Redesigning a nanobody against a DUF2249 domain

The surface this nanobody covers, on a DUF2249 domain-containing protein from Betaproteobacteria, is a helix lying beside the edge of a strand. It offers aromatic side chains, exposed backbone and a scattering of charges.

Target sequence: MNATTIDRIVVPTVPREQRHATIFARFDALAVGGAFEILNDHDPMPLYFQFDQLRAGQFTWDYLQRGPEEFLVRIGRTRAGAAAGAVENCGDDSTSGCACSGT

Starting nanobody: QVQLQESGGGLVQAGGSLRLSCTVSGRTFSDGYLGWFRQAAGKGREFVAAMRWSGSSTYHTDSVKGRFTISKDSAKNTMYLQMNSLKPEDTAVYYCAHLEITRGTVTGRATTNWGQGTQVTVSS

The two are predicted to dock like this:
């Protein structure tokens, strides 16, 4: 039956311009308590900061292997979106990027 | 526990240069990252550059490559961001951030500490 196998993205095999979208789509598809892994040939630390910016409070990031040649990270989902589904769009007139974070 | 203090912000003309500093106190580190982020008025925080504290690996977002250089002085526990060829769109509050990796029994959990920010304003 459903393996306890964690899905894994081998990042170097994904075209550079698609990496962000691929990884975030996978994260957004996780159930709460779910996780997936990324395997990269260098530390994906910039991606951690993108998660911290775009999915703050919703994720965990655990280094399972930190080089020297392979970096394996497990990304887990701890809740299903911002309070009340992230709809609070930056609150009042906050035009910050929370709902409109096109980056 | 870790405390970050940014300095070096200010007003500068387009085409000019500025050097930001981030001094780390509270604990000397084994491994982790220090980085720079910026937040323009009305926008979300955006990654600018980072480096591994115990090595020489550096990372820059594409829009600053060739113009900004990150470096460190380990003896002073200070990271620098040299910003050259500044443009009005570089105007933002710049934050220093520390990615701390806390070892557990099996894995290293990443968490972030943020400084208070320093304003950089580039006039045209």

All structures and binding effects here are computed predictions, not experimental measurements. Numbering runs sequentially along each chain rather than by an antibody scheme.

The target's helix presents M45, P46, Y48, F49, D52 and Q53, and its strand presents T60 through L64 and R66. The starting binder lays CDR3 along that strand, with backbone hydrogen bonds from its G108 and A110 to target Y63 and W61. Binder Y33, F37, F47, A50, Y59 and L99 cover the helix. This design is the current lead as we begin, and every edit is to the binder.

Step 1 is I101Q+T107Y+G108Y+R109Y, all in CDR3. I101 rests on target Y63, T107 grazes Y63 and L64, G108 pairs with the Y63 backbone, and R109 forms a salt bridge with target D62. The variant underperforms in silico and is dropped. It has no reliable pose, though trading a salt bridge for a run of bulky rings plausibly disturbs the strand pairing.

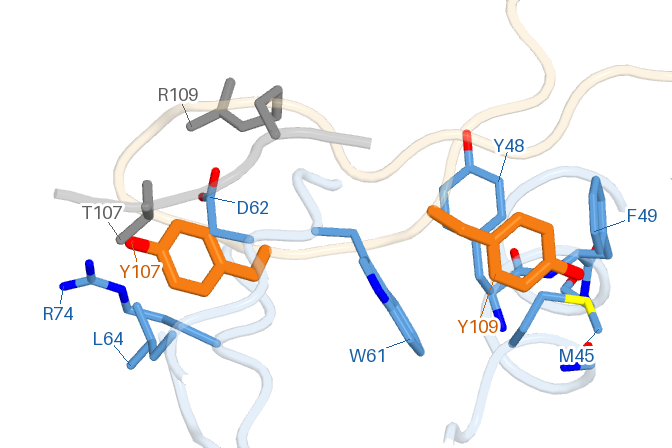
T107Y and R109Y near target W61, D62 and L64, with old side chains gray, new ones orange and target residues blue. Dashes in these pictures mark polar contacts in a single prediction; the discussion ignores those that don't recur across predictions.

Step 2 is F29L+R52Y+S56D+V106K. Binder R52, in CDR2, sits close to the like charge of target R66, while the other three make no lasting contact. Predicted binding is stronger, and this becomes the current lead. Y52 hydrogen bonds to target R66, as do the backbones of binder K106 and T105, while binder F47 leaves target P46. Relieving repulsion and extending the strand pairing are both likely contributors, but they cannot be separated.

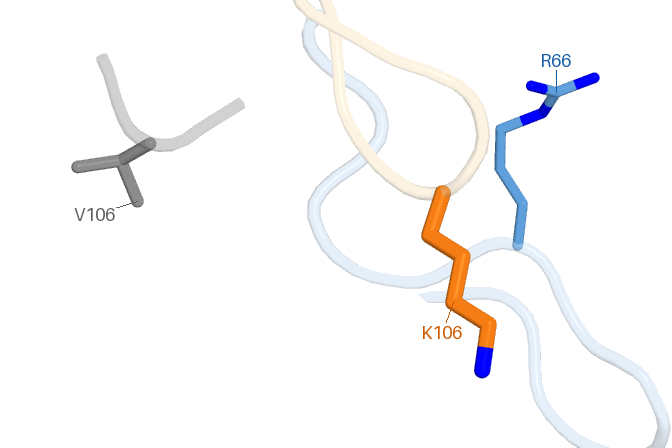
V106K beside target R66.

Step 3 is L99Y+A110L, in CDR3. L99 lies against target Y48 and F49, and A110 against target Y48 and W61. The pair is predicted to strengthen binding and is carried forward. L110 keeps the backbone bond and now also reaches target M45 and Y63, while Y99 adds M45. The pose shifts, bringing binder F37 and F47 to target Q53 and costing binder Y33 its hydrogen bond to target D43. The larger side chains probably fill the space between helix and strand better.

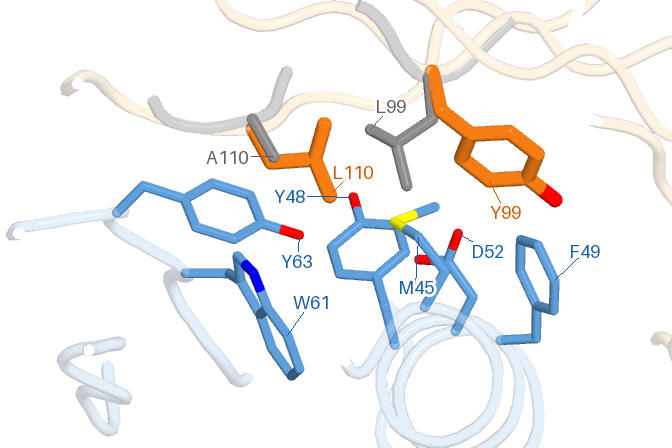
A110L and L99Y among target M45, Y48, F49, W61 and Y63.

Step 4 is D31L+Y33A+Y99G. In CDR1, D31 forms a salt bridge with target R66 and Y33 touches target M45, while Y99 covers target M45, Y48 and F49. Predicted binding is far weaker, so the current lead stays. No dependable pose emerges, presumably because two rings over the helix and a charge pair vanish together.

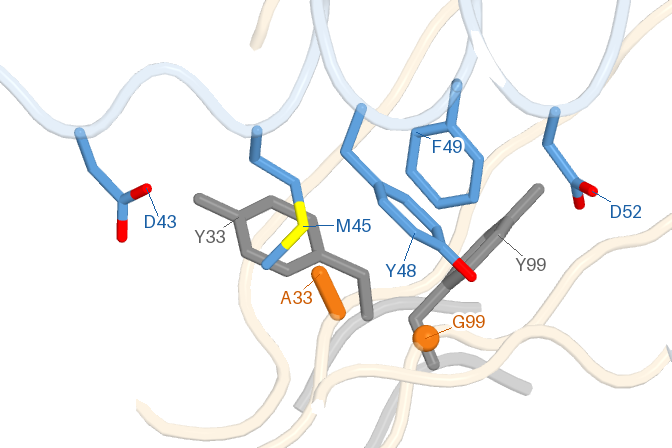
Y99G and Y33A near target D43, M45, Y48 and F49.

Step 5 is D56S+G108E. D56 has no steady partner and reverts to serine, while G108 holds target Y63 through backbone alone. This variant outperforms the current lead in silico and replaces it. E108 keeps the backbone bond and adds a salt bridge to target R66. As the pose adjusts, binder Y59 gains target M45, Y99 loses it, and I101 leaves target Y63. The new charge pair is the likeliest explanation, though it is not tested alone.

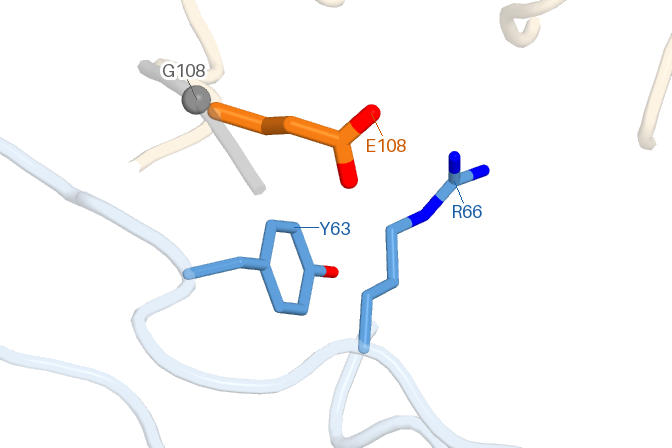
G108E with target Y63 and R66.

Step 6 is L34M+Y99I+T105S. Only Y99 has steady contacts, with target Y48 and F49. The edits are predicted to strengthen binding, and all three join the current lead. I99 holds the same two rings, suggesting that an aliphatic side chain suffices. Binder T112 and W114 settle against target D52, and binder Y33 gains a hydrogen bond to target R66, which loses its salt bridge with binder D31. These scattered changes do not single out a responsible edit.

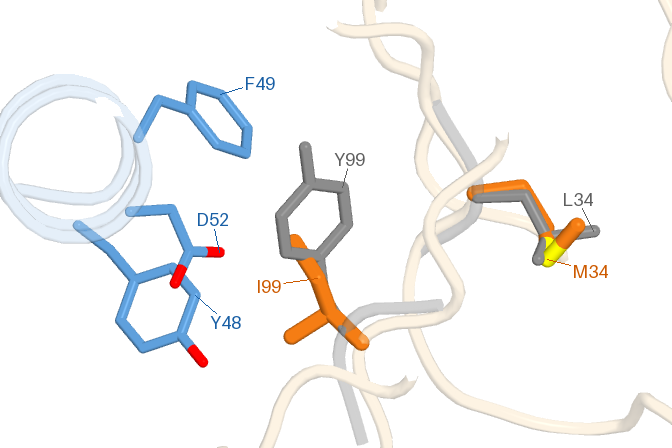
Y99I and L34M, shown with target Y48, F49 and D52.

Step 7 is E108F+L110Y. E108 pairs with target R66 and the Y63 backbone, and L110 nestles among target M45, Y48, W61 and Y63. The variant underperforms badly in silico and is discarded. It cannot be placed with confidence. Phenylalanine cannot form the salt bridge, and tyrosine may be too large for the leucine's niche.

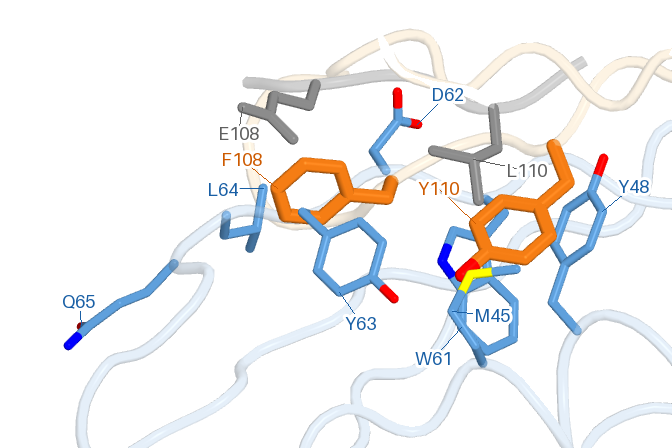
L110Y and E108F near target M45, Y48, W61 and Y63.

Step 8 is Y33Q+I99M+E108A+R109G. Y33 touches target M45 and R66, I99 lies on target Y48 and F49, and E108 and R109 pair with target R66 and D62. Predicted binding is much weaker, and nothing is kept. The pose is uncertain, but both charged side chains are gone, and glycine probably loosens the paired strand.

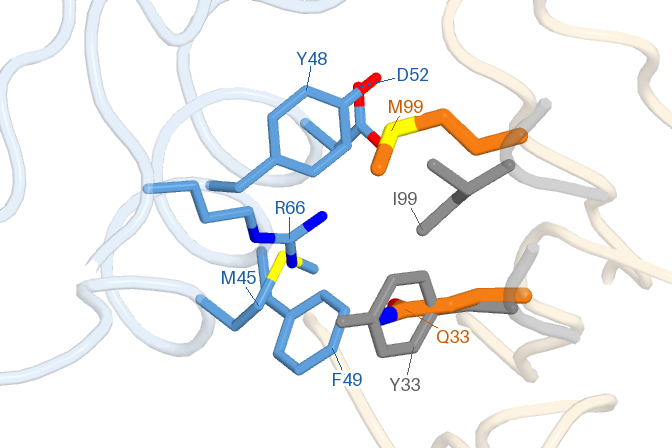
I99M and Y33Q with target M45, Y48, F49 and R66.

Step 9 is I99L+L110E. I99 contacts target Y48 and F49, next to L110 in its hydrophobic niche. The pair is predicted to weaken binding sharply and is set aside. There is no trustworthy pose. Since earlier designs accommodate L99, suspicion falls on burying a charge at position 110.

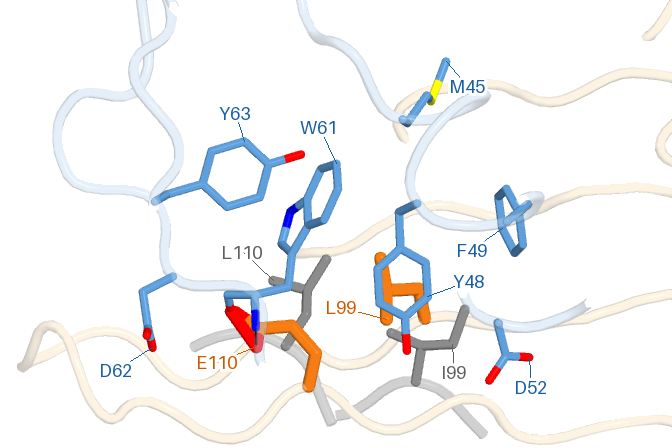
L110E and I99L among target M45, Y48, F49 and W61.

Step 10, I99L+L110Q, changes the same two residues facing target Y48 and its neighbors. Predicted binding is again far weaker, and the current lead stands. This variant also lacks a convincing pose. Glutamine is neutral, which suggests that polarity at 110 is costly even without charge, although I99L accompanies both attempts.

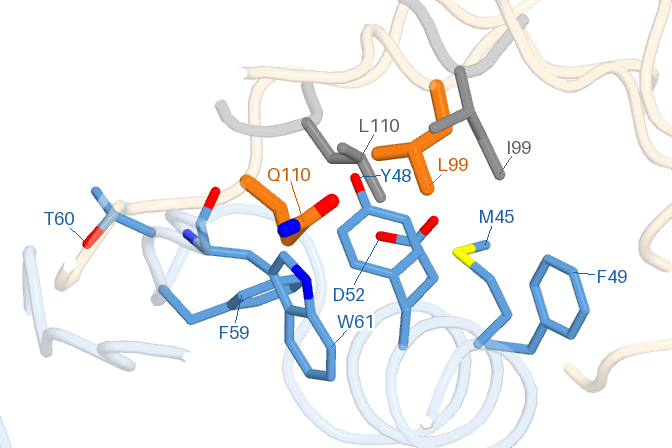
L110Q and I99L near target M45, Y48, F49 and W61.

Step 11 is Y59E+K106T+T111V+T112I. Y59, in CDR2, covers target M45, P46 and F49, and T112 hydrogen bonds to target Y48 and D52, while K106 and T111 only brush the surface. The variant underperforms by a wide margin in silico and is dropped. With no firm pose to inspect, the natural suspects are the lost ring at 59 and the lost hydroxyl at 112.

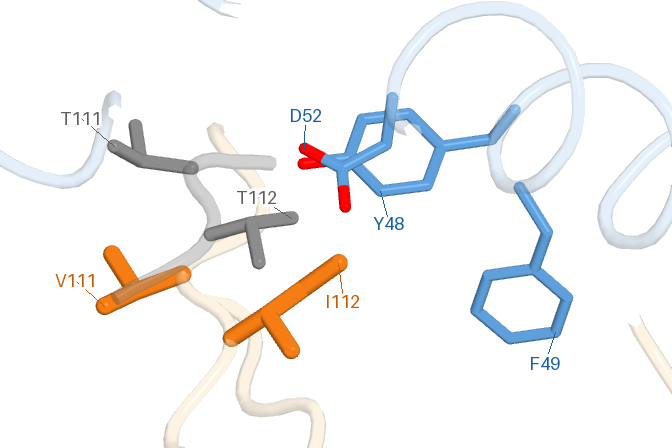
T112I and T111V beside target Y48, F49 and D52.

Step 12 is K106F+R109K. K106 skims target Y63 and L64, while R109 lies across target T60 and forms its salt bridge with D62. Predicted binding is much weaker, so neither edit is kept. F106 still only skims the strand. K109 touches target D62 but loses the salt bridge and T60, and binder R103 ends up near the like charge of target R66. Lysine may lack the reach and geometry of arginine here, though K106F could share the blame.

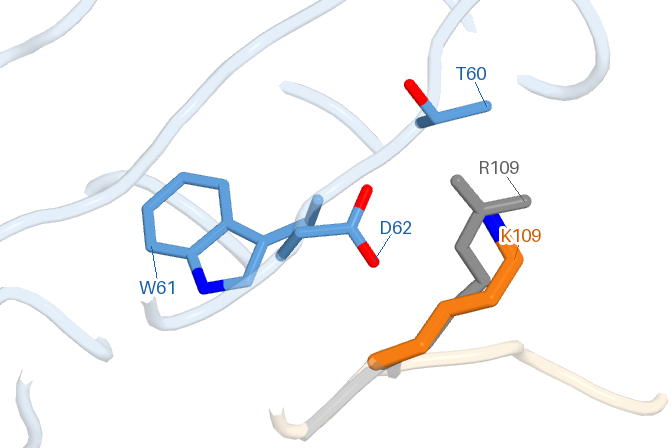
R109K with target T60, W61 and D62.

Step 13 is I99L+T107H+R109M+L110M. I99 and L110 flank target Y48, T107 lightly touches the strand, and R109 holds target T60 and D62. The set is predicted to weaken binding greatly and is discarded. In a shifted pose, L99 keeps both target rings and H107 hydrogen bonds to target D62, but M109 disengages. M110 retains only target Y48 and W61, without the backbone bond. The histidine's new contact apparently cannot repay these losses.

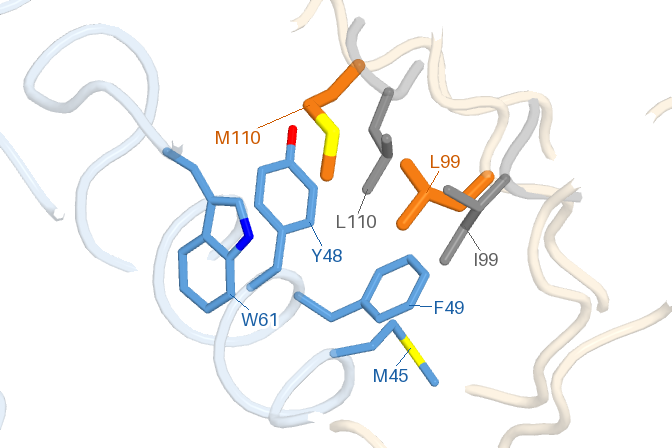
L110M and I99L against target M45, Y48, F49 and W61.

Step 14 is Y33Q+I99V+T107R+R109N. Y33 spans target M45 and R66, I99 meets target Y48 and F49, and T107 grazes target D62, the partner of R109. The variant heavily underperforms in silico, leaving the current lead in place. Its pose is unresolved. An arginine at 107 seems unable to make up for removing the one at 109 while also thinning the helix contacts.

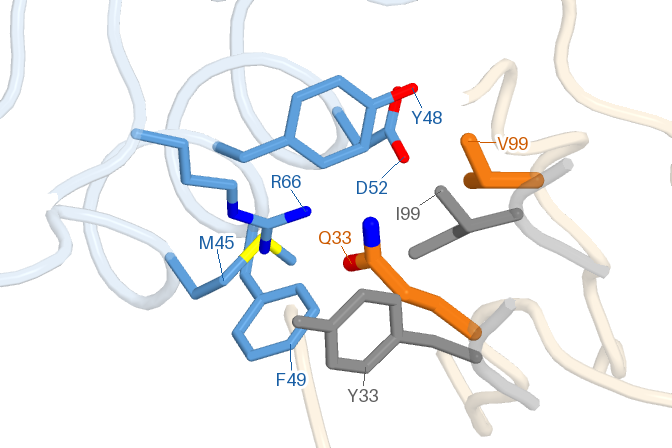
Y33Q and I99V near target M45, Y48, F49 and R66.

Step 15 is Y59I+I99N+T107R+E108H. Y59 and I99 both touch target F49, T107 brushes the strand, and E108 pairs with target R66. Predicted binding is far weaker, and the edits are dropped. No reliable pose results. A polar amide facing aromatic rings and a more positive loop near target R66 could each be costly.

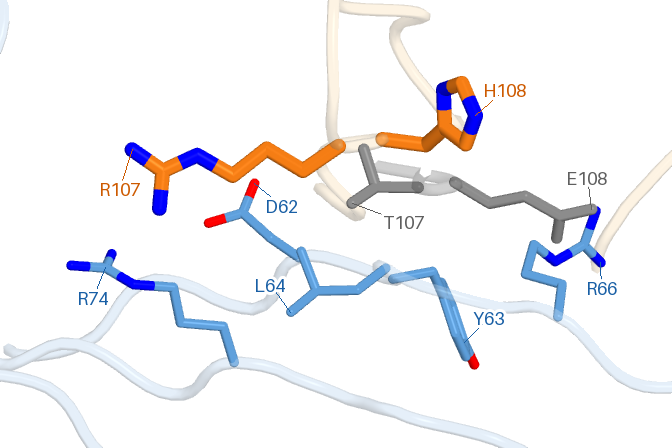
T107R and E108H near target D62, Y63, L64 and R66.

Step 16 is Y33R+L110V. Y33 contacts target M45 and R66, and L110 meets target M45, Y48, W61 and Y63. The pair is predicted to weaken binding severely and is not retained. R33 keeps target M45 and forms a salt bridge with D43 instead of bonding to R66. V110 keeps the strand pairing and adds a backbone bond to target Y48, but falls short of M45. The pose moves, and framework F37 and F47 lose target Q53. The lost contacts probably outweigh the new ones.

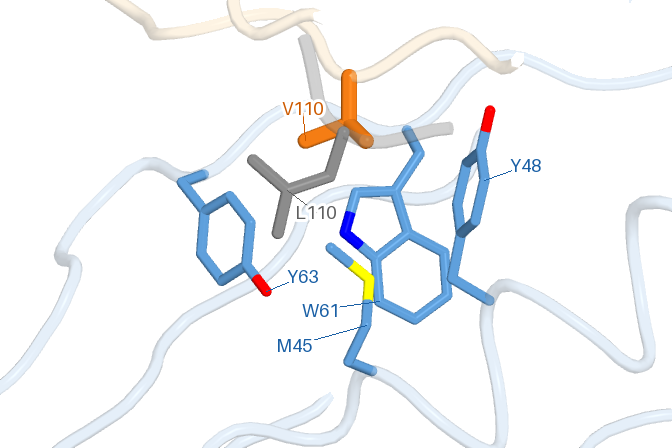
L110V among target M45, Y48, W61 and Y63.

Step 17 is Y33E+E108M+R109W+T112V. Y33 and E108 engage target R66, R109 engages target D62, and T112 bonds to target Y48 and D52. The variant underperforms badly in silico, and the current lead holds. It has no credible pose, perhaps because three polar anchors in CDR3 turn hydrophobic at once.

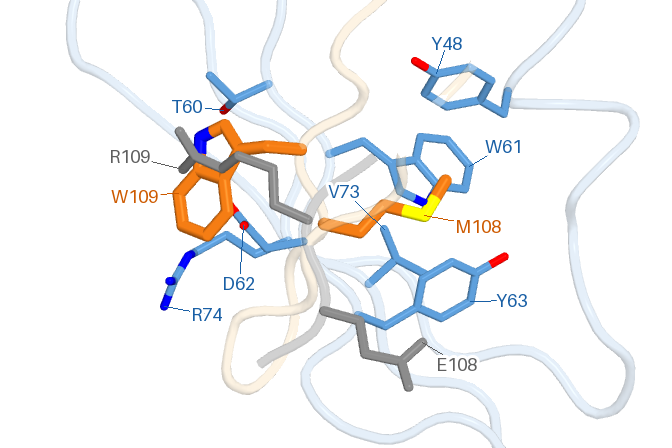
E108M and R109W near target T60, W61, D62 and Y63.

Step 18 is Y33D+L110M. Both old residues touch target M45, with Y33 also bonding to target R66 and L110 filling the aromatic niche. Predicted binding is much weaker, and the variant is set aside. The pose is again uncertain. Aspartate probably cannot replace the ring's packing, and flexible methionine may fit less snugly than leucine.

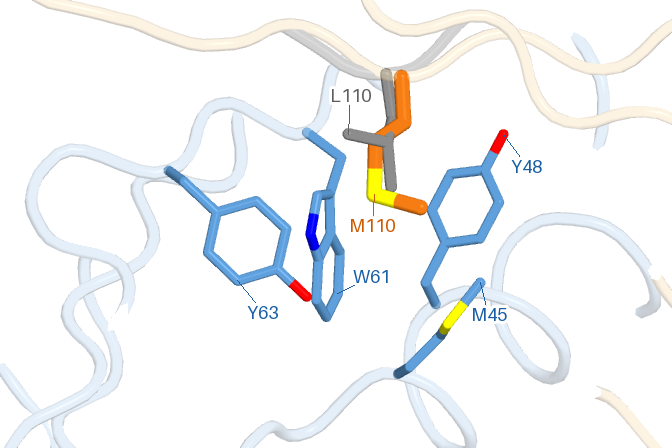
L110M with target M45, Y48, W61 and Y63.

The best design overall comes from step 6. It carries F29L+L34M+R52Y+L99I+T105S+V106K+G108E+A110L relative to the start, which it far outperforms in silico, and its interface is confidently predicted.

Final nanobody: QVQLQESGGGLVQAGGSLRLSCTVSGRTLSDGYMGWFRQAAGKGREFVAAMYWSGSSTYHTDSVKGRFTISKDSAKNTMYLQMNSLKPEDTAVYYCAHIEITRGSKTERLTTNWGQGTQVTVSS

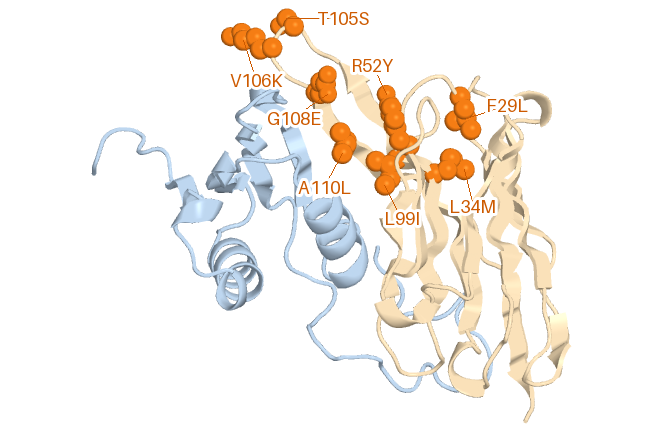
The whole final complex, with the target pale blue, the binder pale orange and side chains that differ from the start as orange spheres.

The predictions favor a CDR3 that pairs with the backbone of target W61 and Y63 and sets hydrophobic side chains against the helix. At binder 110 they favor leucine, which reaches target M45, Y48, W61 and Y63, and at 99 a hydrophobic residue such as isoleucine over target Y48 and F49. Around that core, they favor binder E108 facing target R66, R109 facing target D62, and T112 bonding to target Y48 and D52. Binder tyrosines at 33 and 59, with framework F37 and F47, cover the rest of the helix.

They argue against polar, smaller or aromatic replacements for binder L110, and against methionine there. They also disfavor removing the two tyrosines, placing positive charge near target R66, and replacing binder R109, even with lysine. Because every step combines edits, these preferences for single positions remain inferences.